Biochemist: What is the target, and where is the site?

Structural biologist: It is a bacterial bAvd-like domain-containing protein, and our sequence may be just one domain of it. The site is a helical surface, and the binder is a nanobody. Nothing here is measured in a lab: the structures are computed, and every effect is judged from a predicted interface.

Biochemist: The target sequence is: MKYPKIERYSLGQMTQAKILELVECVLTASSTPERSRVEILFRASALLDLVKLQIRLGYEVQALNEKYYLTLQTKLQEIGKMLGGWIKTTTKGAR

The starting nanobody is: DVQLVESGGGLVQPGGSLRLSCAASESILGILLAAWYRQGPGEQRELVAVIFLTGRTYYADSVKGRFTISRDNAKNMVYLLMSNLRPEDTAVYYCNRISKSPWGQGTQVTVSS

The two are predicted to dock like this:
Amino acid sequence: MKYPKIERYSLGQMTQAKILELVECVLTASSTPERSRVEILFRASALLDLVKLQIRLGYEVQALNEKYYLTLQTKLQEIGKMLGGWIKTTTKGAR
Amino acid sequence: DVQLVESGGGLVQPGGSLRLSCAASESILGILLAAWYRQGPGEQRELVAVIFLTGRTYYADSVKGRFTISRDNAKNMVYLLMSNLRPEDTAVYYCNRISKSPWGQGTQVTVSS
């Protein structure tokens, strides 16, 4: 079973773009007042979900080796824990 | 740009149920998250529920246990099933992508005896 090389590279470029968008959202959230922050955090959480799926697909189509895949997924899990906690404190606080 | 059009509002008695629909102008597989908001008279718009592409959901405390958000990718639809409605749920309801999109016209829900 063969996957075209250009389609594997396009997936990589799309994934990198979404990772940068995720980073931008996290940095923006850190400088955003708490009242307005939750929507940015939800967007970051959604971008993280997409990046995890794109990285898994990259591994399944052999665009990523196993070592790189596991390293990336570990870092994505750590970001997920941070975002989850941040969303929880942002949504539970001032009620 | 993806357009989201709300429908399904109406007049309902307290304790009743209503299902709101949100139709997308293109495939919702490209929509990473969708949300329902509501705005009562003279009030600020508030977030009611969120559904992620993965199926994860979030609900505001005021509607938790009474409202259910869902998505149907085959029909390009997002739904809000509202149960045990109360007069304070009266509002214009909007469907939106949190990170983008202008607001639609919304759909009026009125809970009154």

How do they meet?

Structural biologist: Numbering runs sequentially along each chain, without an antibody scheme. The nanobody uses all its CDR loops and some framework to cover a patch around the target's F42 and A46, flanked by the charged E39, R43 and D49. Each candidate is compared with the baseline, the best design so far.

Biochemist: Any binding penalty from T54S, in CDR2?

Structural biologist: None is predicted, and no bonus either. The binder's T54 hydrogen-bonds to the target's D49 and packs against it. Serine keeps the bond and loses the packing, so the methyl group seems dispensable. The binder's K100 also comes near the like-charged target R43. The baseline stays.

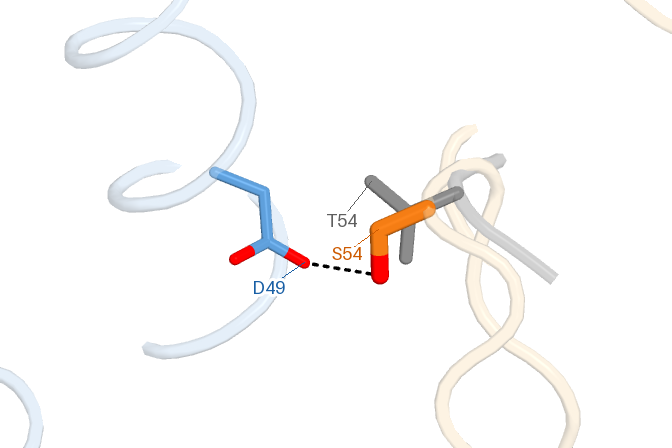
T54S beside the target's D49, with the old side chain gray, the new one orange and target residues blue. In every panel, a dashed line is a polar contact in that particular model; the text goes by what most predictions agree on, which may be fewer bonds.

Biochemist: How would you classify the effect of F52I, also in CDR2?

Structural biologist: Predicted binding is sharply decreased. The binder's F52 lies against the target's F42, S45 and A46, whereas the isoleucine candidate cannot be placed confidently on the target. A branched aliphatic side chain probably cannot replace the ring's broad, flat surface.

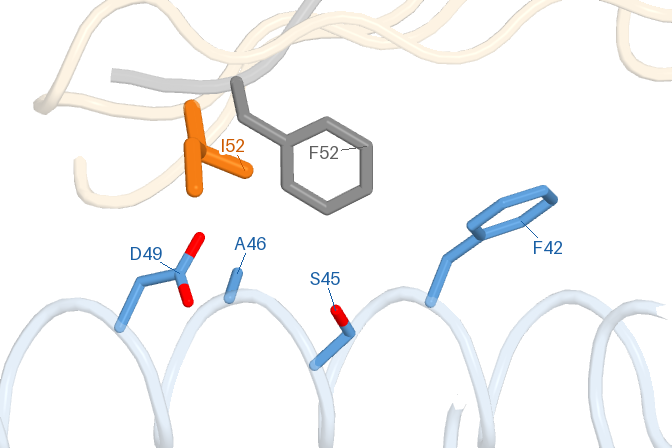
F52I with the target's F42, S45, A46 and D49.

Biochemist: What verdict would you give F52N?

Structural biologist: Very unfavourable; predicted binding drops steeply, again with no reliable arrangement of the complex. Asparagine is small and polar, presumably a poor cover for the target's F42 and A46. We keep F52.

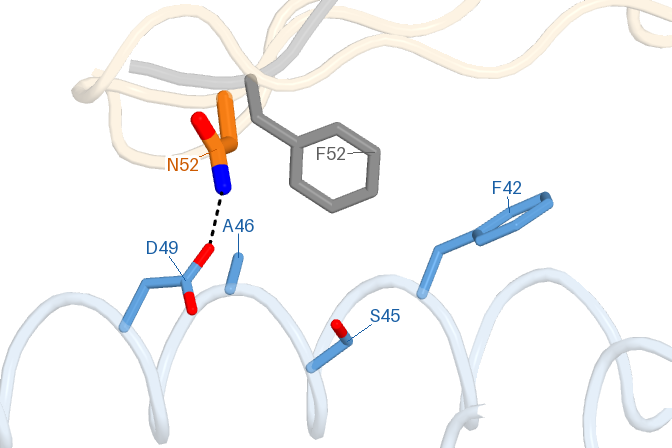
F52N with the target's F42, S45, A46 and D49.

Biochemist: Is there a penalty for S99P, in CDR3?

Structural biologist: None; it's a predicted bonus. The binder's S99 hydrogen-bonds to the target's R43, which proline only grazes. However, the neighbouring K100 gains a salt bridge with the target's E39. Proline restricts the backbone and may hold the loop where that charge pair can form. S99P enters the baseline.

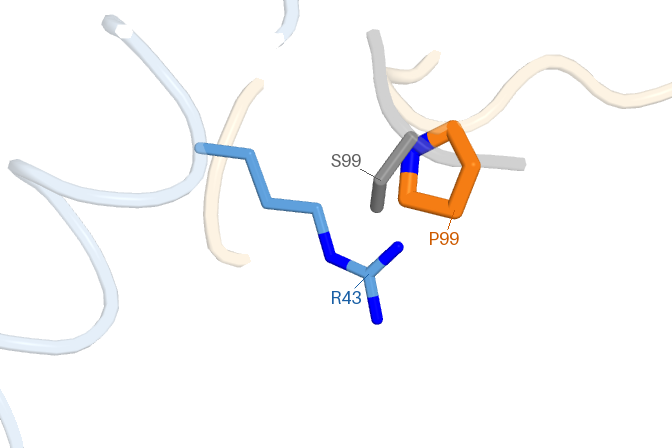
S99P beside the target's R43.

Biochemist: Does L32I, in CDR1, increase binding, decrease it or leave it unchanged?

Structural biologist: It decreases it, in the prediction. The binder's L32 packs against the target's L50, while isoleucine loses that contact and only brushes A46. Branching closer to the backbone probably spoils the reach. A new hydrogen bond from the binder's Y58 to the target's T91 does not compensate, so leucine stays.

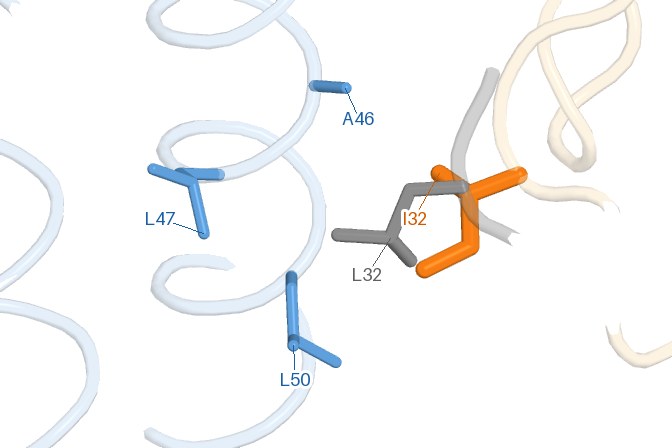
L32I with the target's A46, L47 and L50.

Biochemist: Your verdict on F52W?

Structural biologist: Favourable; predicted binding goes up. Phenylalanine packs against the target's F42, S45 and A46, and tryptophan against F42 and A46. With no new partner, the contacts alone don't explain the gain, though the larger ring may cover this nonpolar patch more fully. The baseline now carries F52W/S99P.

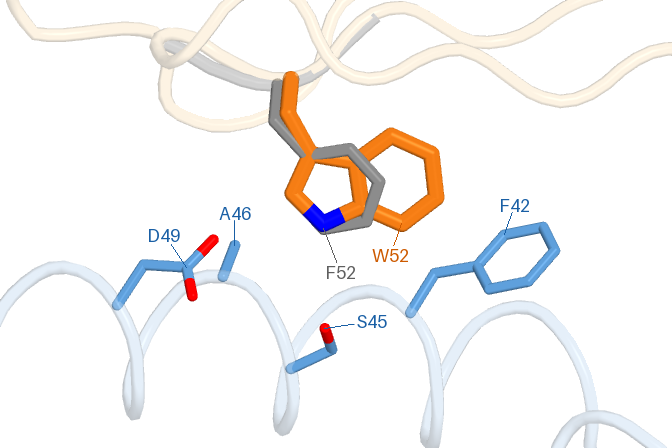
F52W with the target's F42, S45, A46 and D49.

Biochemist: Does Y58F, in CDR2, cost any binding?

Structural biologist: No cost is predicted, and no gain. Both rings pack against the target's F42 and T91, which suggests the hydroxyl contributes little. The baseline retains Y58.

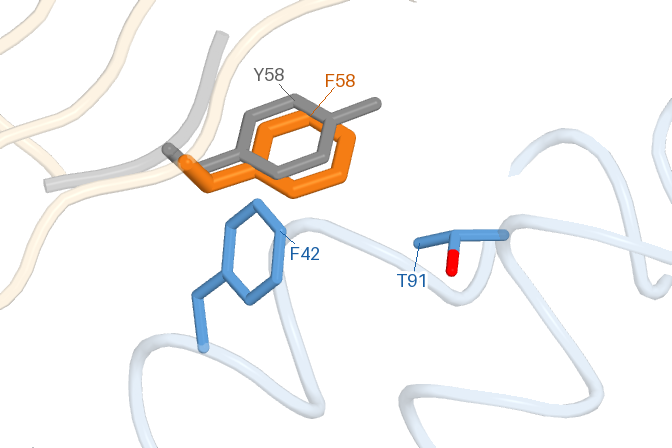
Y58F with the target's F42 and T91.

Biochemist: How do you classify W52Y?

Structural biologist: Predicted binding is decreased. Tyrosine keeps tryptophan's contact with the target's A46, and packs against and hydrogen-bonds to S45, but it loses F42. Elsewhere, the binder's T54 and Y58 gain hydrogen bonds to the target's D49 and T91, and Y58 reaches I87. Meanwhile the binder's L32, Y37 and P99 lose their packing on the target's A46, E39 and R43, respectively.

Since phenylalanine does reach the target's F42, I infer that the hydroxyl shifts the fit, trading away valuable packing for polar contacts. W52 stays.

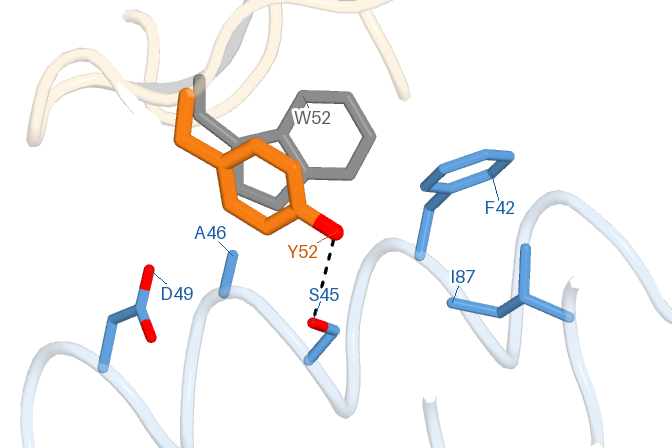
W52Y with the target's F42, S45, A46, D49 and I87.

Biochemist: What is the verdict on L33F, in CDR1?

Structural biologist: Strongly unfavourable; modelled binding falls a long way. The binder's L33 nestles among the target's F42, R43 and A46, and with phenylalanine no trustworthy complex emerges. The ring is hydrophobic too, but may be too bulky for that space. We keep leucine.

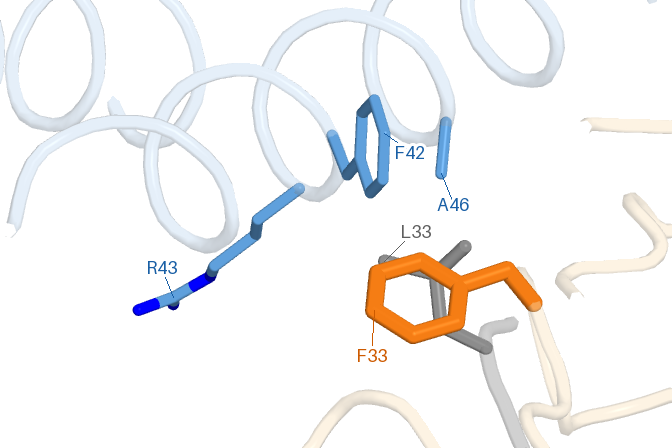
L33F with the target's F42, R43 and A46.

Biochemist: Any penalty from Y58M?

Structural biologist: Yes, a large predicted penalty. Tyrosine rests on the target's F42 and T91, while the methionine candidate's placement is uncertain. As phenylalanine is tolerated, a rigid ring seems to supply something a flexible hydrophobic chain cannot. Y58 remains.

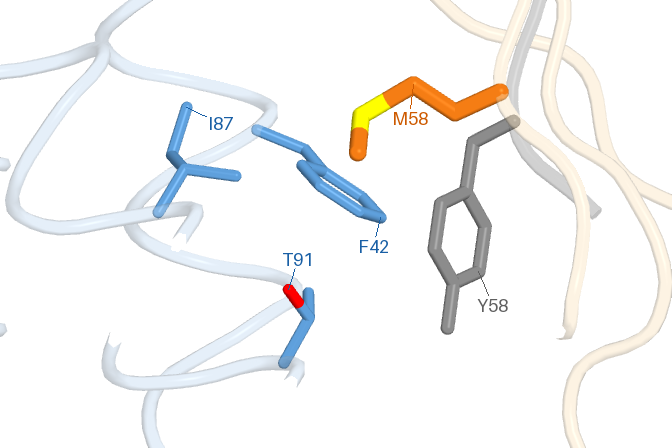
Y58M with the target's F42, I87 and T91.

Biochemist: Which way does L32F move binding?

Structural biologist: Steeply down, as predicted binding goes. In this baseline the binder's L32 touches the target's A46 and L50, and phenylalanine leaves no dependable docking. Taken with isoleucine, that suggests this spot selects for leucine's shape as well as its hydrophobicity. The swap is dropped.

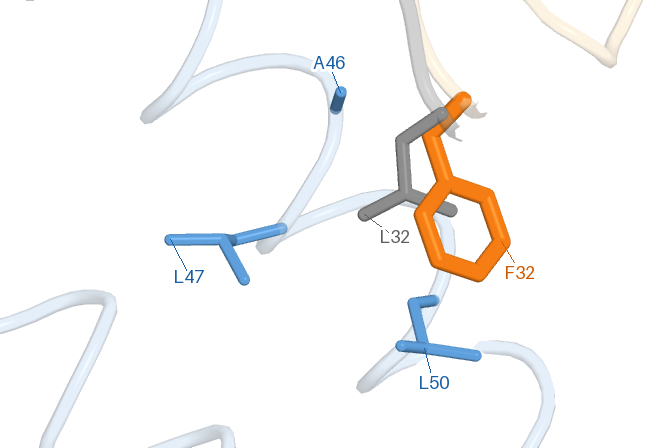
L32F with the target's A46, L47 and L50.

Biochemist: How do you judge L33R?

Structural biologist: Very unfavourable; predicted binding goes far down, and the complex is no longer modelled with confidence. Arginine would put a long, positive side chain where leucine packs against the target's F42, A46 and the positive R43. Crowding and repulsion are both plausible, so L33 stays.

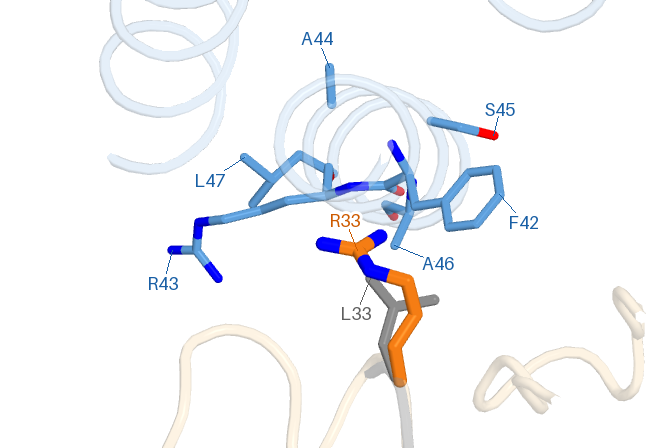
L33R laid onto the earlier design's pose, with the target's F42, R43, A44, S45, A46 and L47.

Biochemist: Does I98V, in CDR3, carry a penalty?

Structural biologist: Yes, a predicted penalty. The binder's I98 packs against the target's E39, while valine, a carbon shorter, only skims E39 and R43. Even a charged residue has a nonpolar stem to pack against, and isoleucine's extra reach probably exploits that. We retain it.

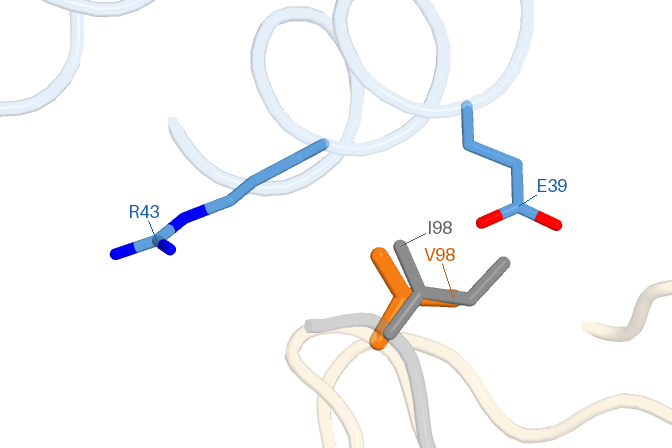
I98V with the target's E39 and R43.

Biochemist: How would you classify L33Y?

Structural biologist: Predicted binding is greatly decreased. Leucine's fit against the target's F42, R43 and A46 gives way to an unresolved placement. Phenylalanine, arginine and tyrosine differ in polarity but are all larger than leucine, so limited room is the simplest shared explanation. The baseline holds.

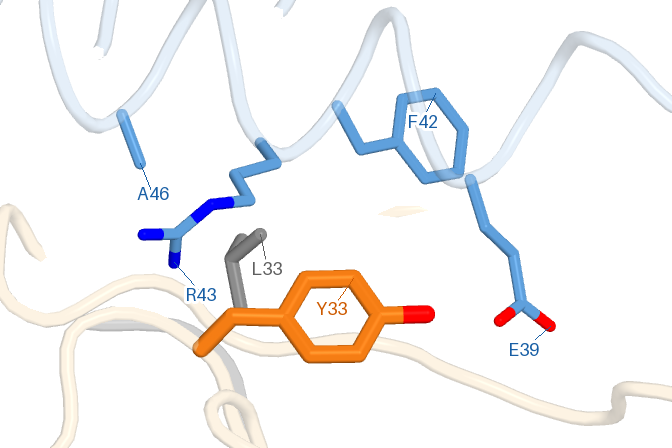
L33Y laid onto the earlier design's pose, with the target's E39, F42, R43 and A46.

Biochemist: And your verdict on Y58Q?

Structural biologist: Highly unfavourable; expected binding drops sharply, with no convincing model of the complex. Glutamine can hydrogen-bond, but has no ring to lay against the target's F42 and T91. Like methionine, it points to the aromatic face as what matters. Tyrosine stays.

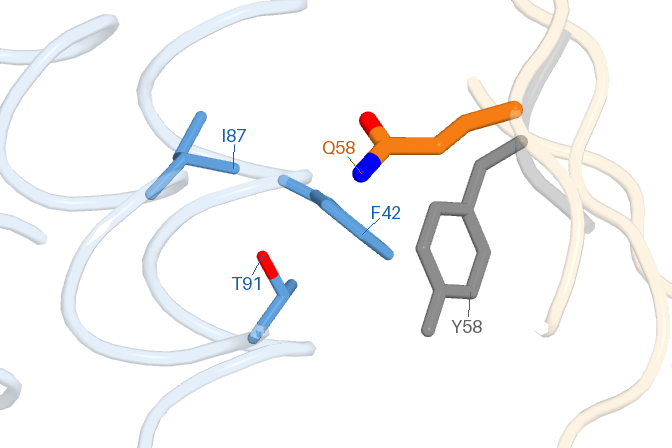
Y58Q with the target's F42, I87 and T91.

Biochemist: Any binding penalty from L53F, in CDR2?

Structural biologist: None; the prediction is a bonus. The binder's L53 makes no consistent contact with the target, whereas phenylalanine packs against its D49 and L50. The longer side chain appears to bridge a gap and extend the interface along the helix. L53F joins the baseline.

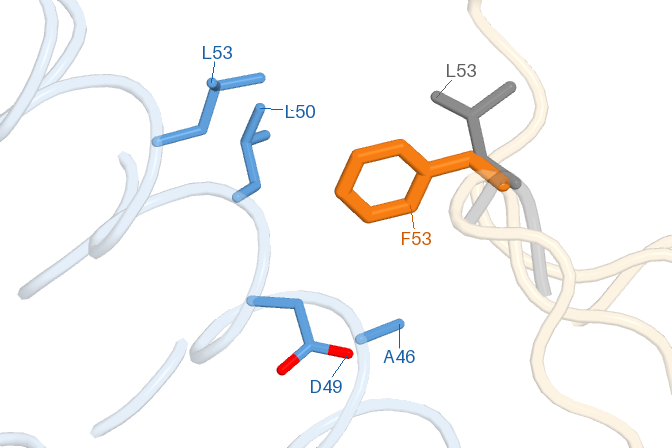
The binder's L53F with the target's A46, D49, L50 and L53.

Biochemist: Is binding increased, decreased or unchanged with L29S, in CDR1?

Structural biologist: Essentially unchanged in the prediction. Neither leucine nor serine has a persistent contact with the target, which probably explains why such a change in polarity matters so little. The baseline keeps L29.

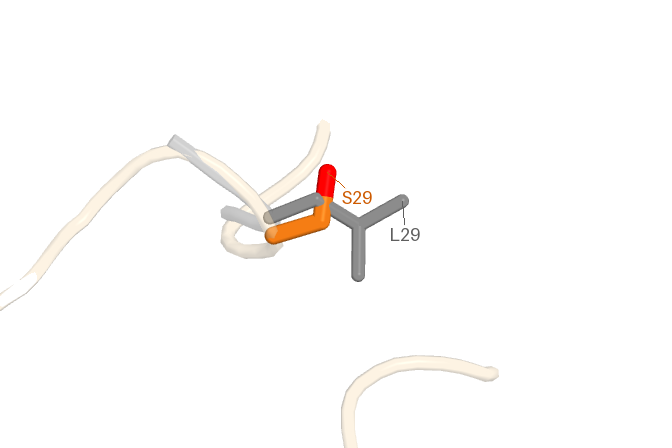
L29S, with no target residue close enough to be drawn.

Biochemist: Which design is best overall?

Structural biologist: The one carrying F52W/L53F/S99P. It is predicted to bind far better than the starting nanobody, with a confidently modelled interface.

Its sequence is: DVQLVESGGGLVQPGGSLRLSCAASESILGILLAAWYRQGPGEQRELVAVIWFTGRTYYADSVKGRFTISRDNAKNMVYLLMSNLRPEDTAVYYCNRIPKSPWGQGTQVTVSS

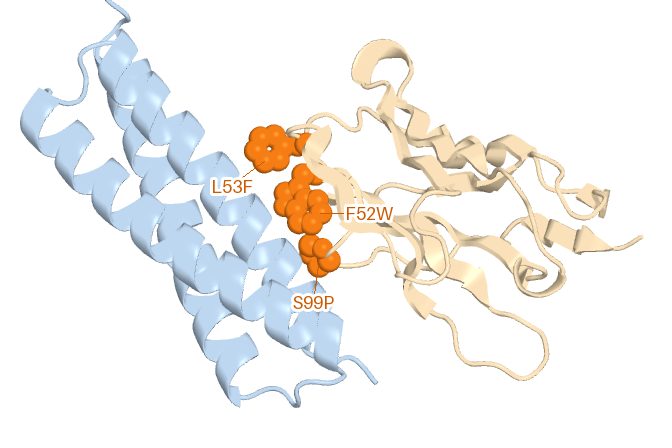
The whole final complex, with the target pale blue, the binder pale orange and side chains that differ from the start as orange spheres.

Biochemist: So what does this target want from a binder?

Structural biologist: The predictions favour close nonpolar packing around the target's F42 and A46, extending to L50. On the binder, that means a large aromatic at 52, where tryptophan does best and, in the final model, also hydrogen-bonds to the target's S45. Position 58 needs a ring, either tyrosine or phenylalanine, and phenylalanine at 53 adds contact with the target's D49 and L50. Leucine is preferred at binder positions 32 and 33, and isoleucine at 98.

At the charged edge, the predictions favour proline at binder position 99, with K100 pairing with the target's E39. The binder's Y37 and R56 hydrogen-bond to the target's E39 and S45, though their importance is untested. Serine is tolerated at binder positions 29 and 54.

They argue against larger side chains at binder position 33, isoleucine or phenylalanine at 32, and shortening 98. Above all, they favour keeping the rings at 52 and 58, and not trading packing on the target's F42 for extra hydrogen bonds.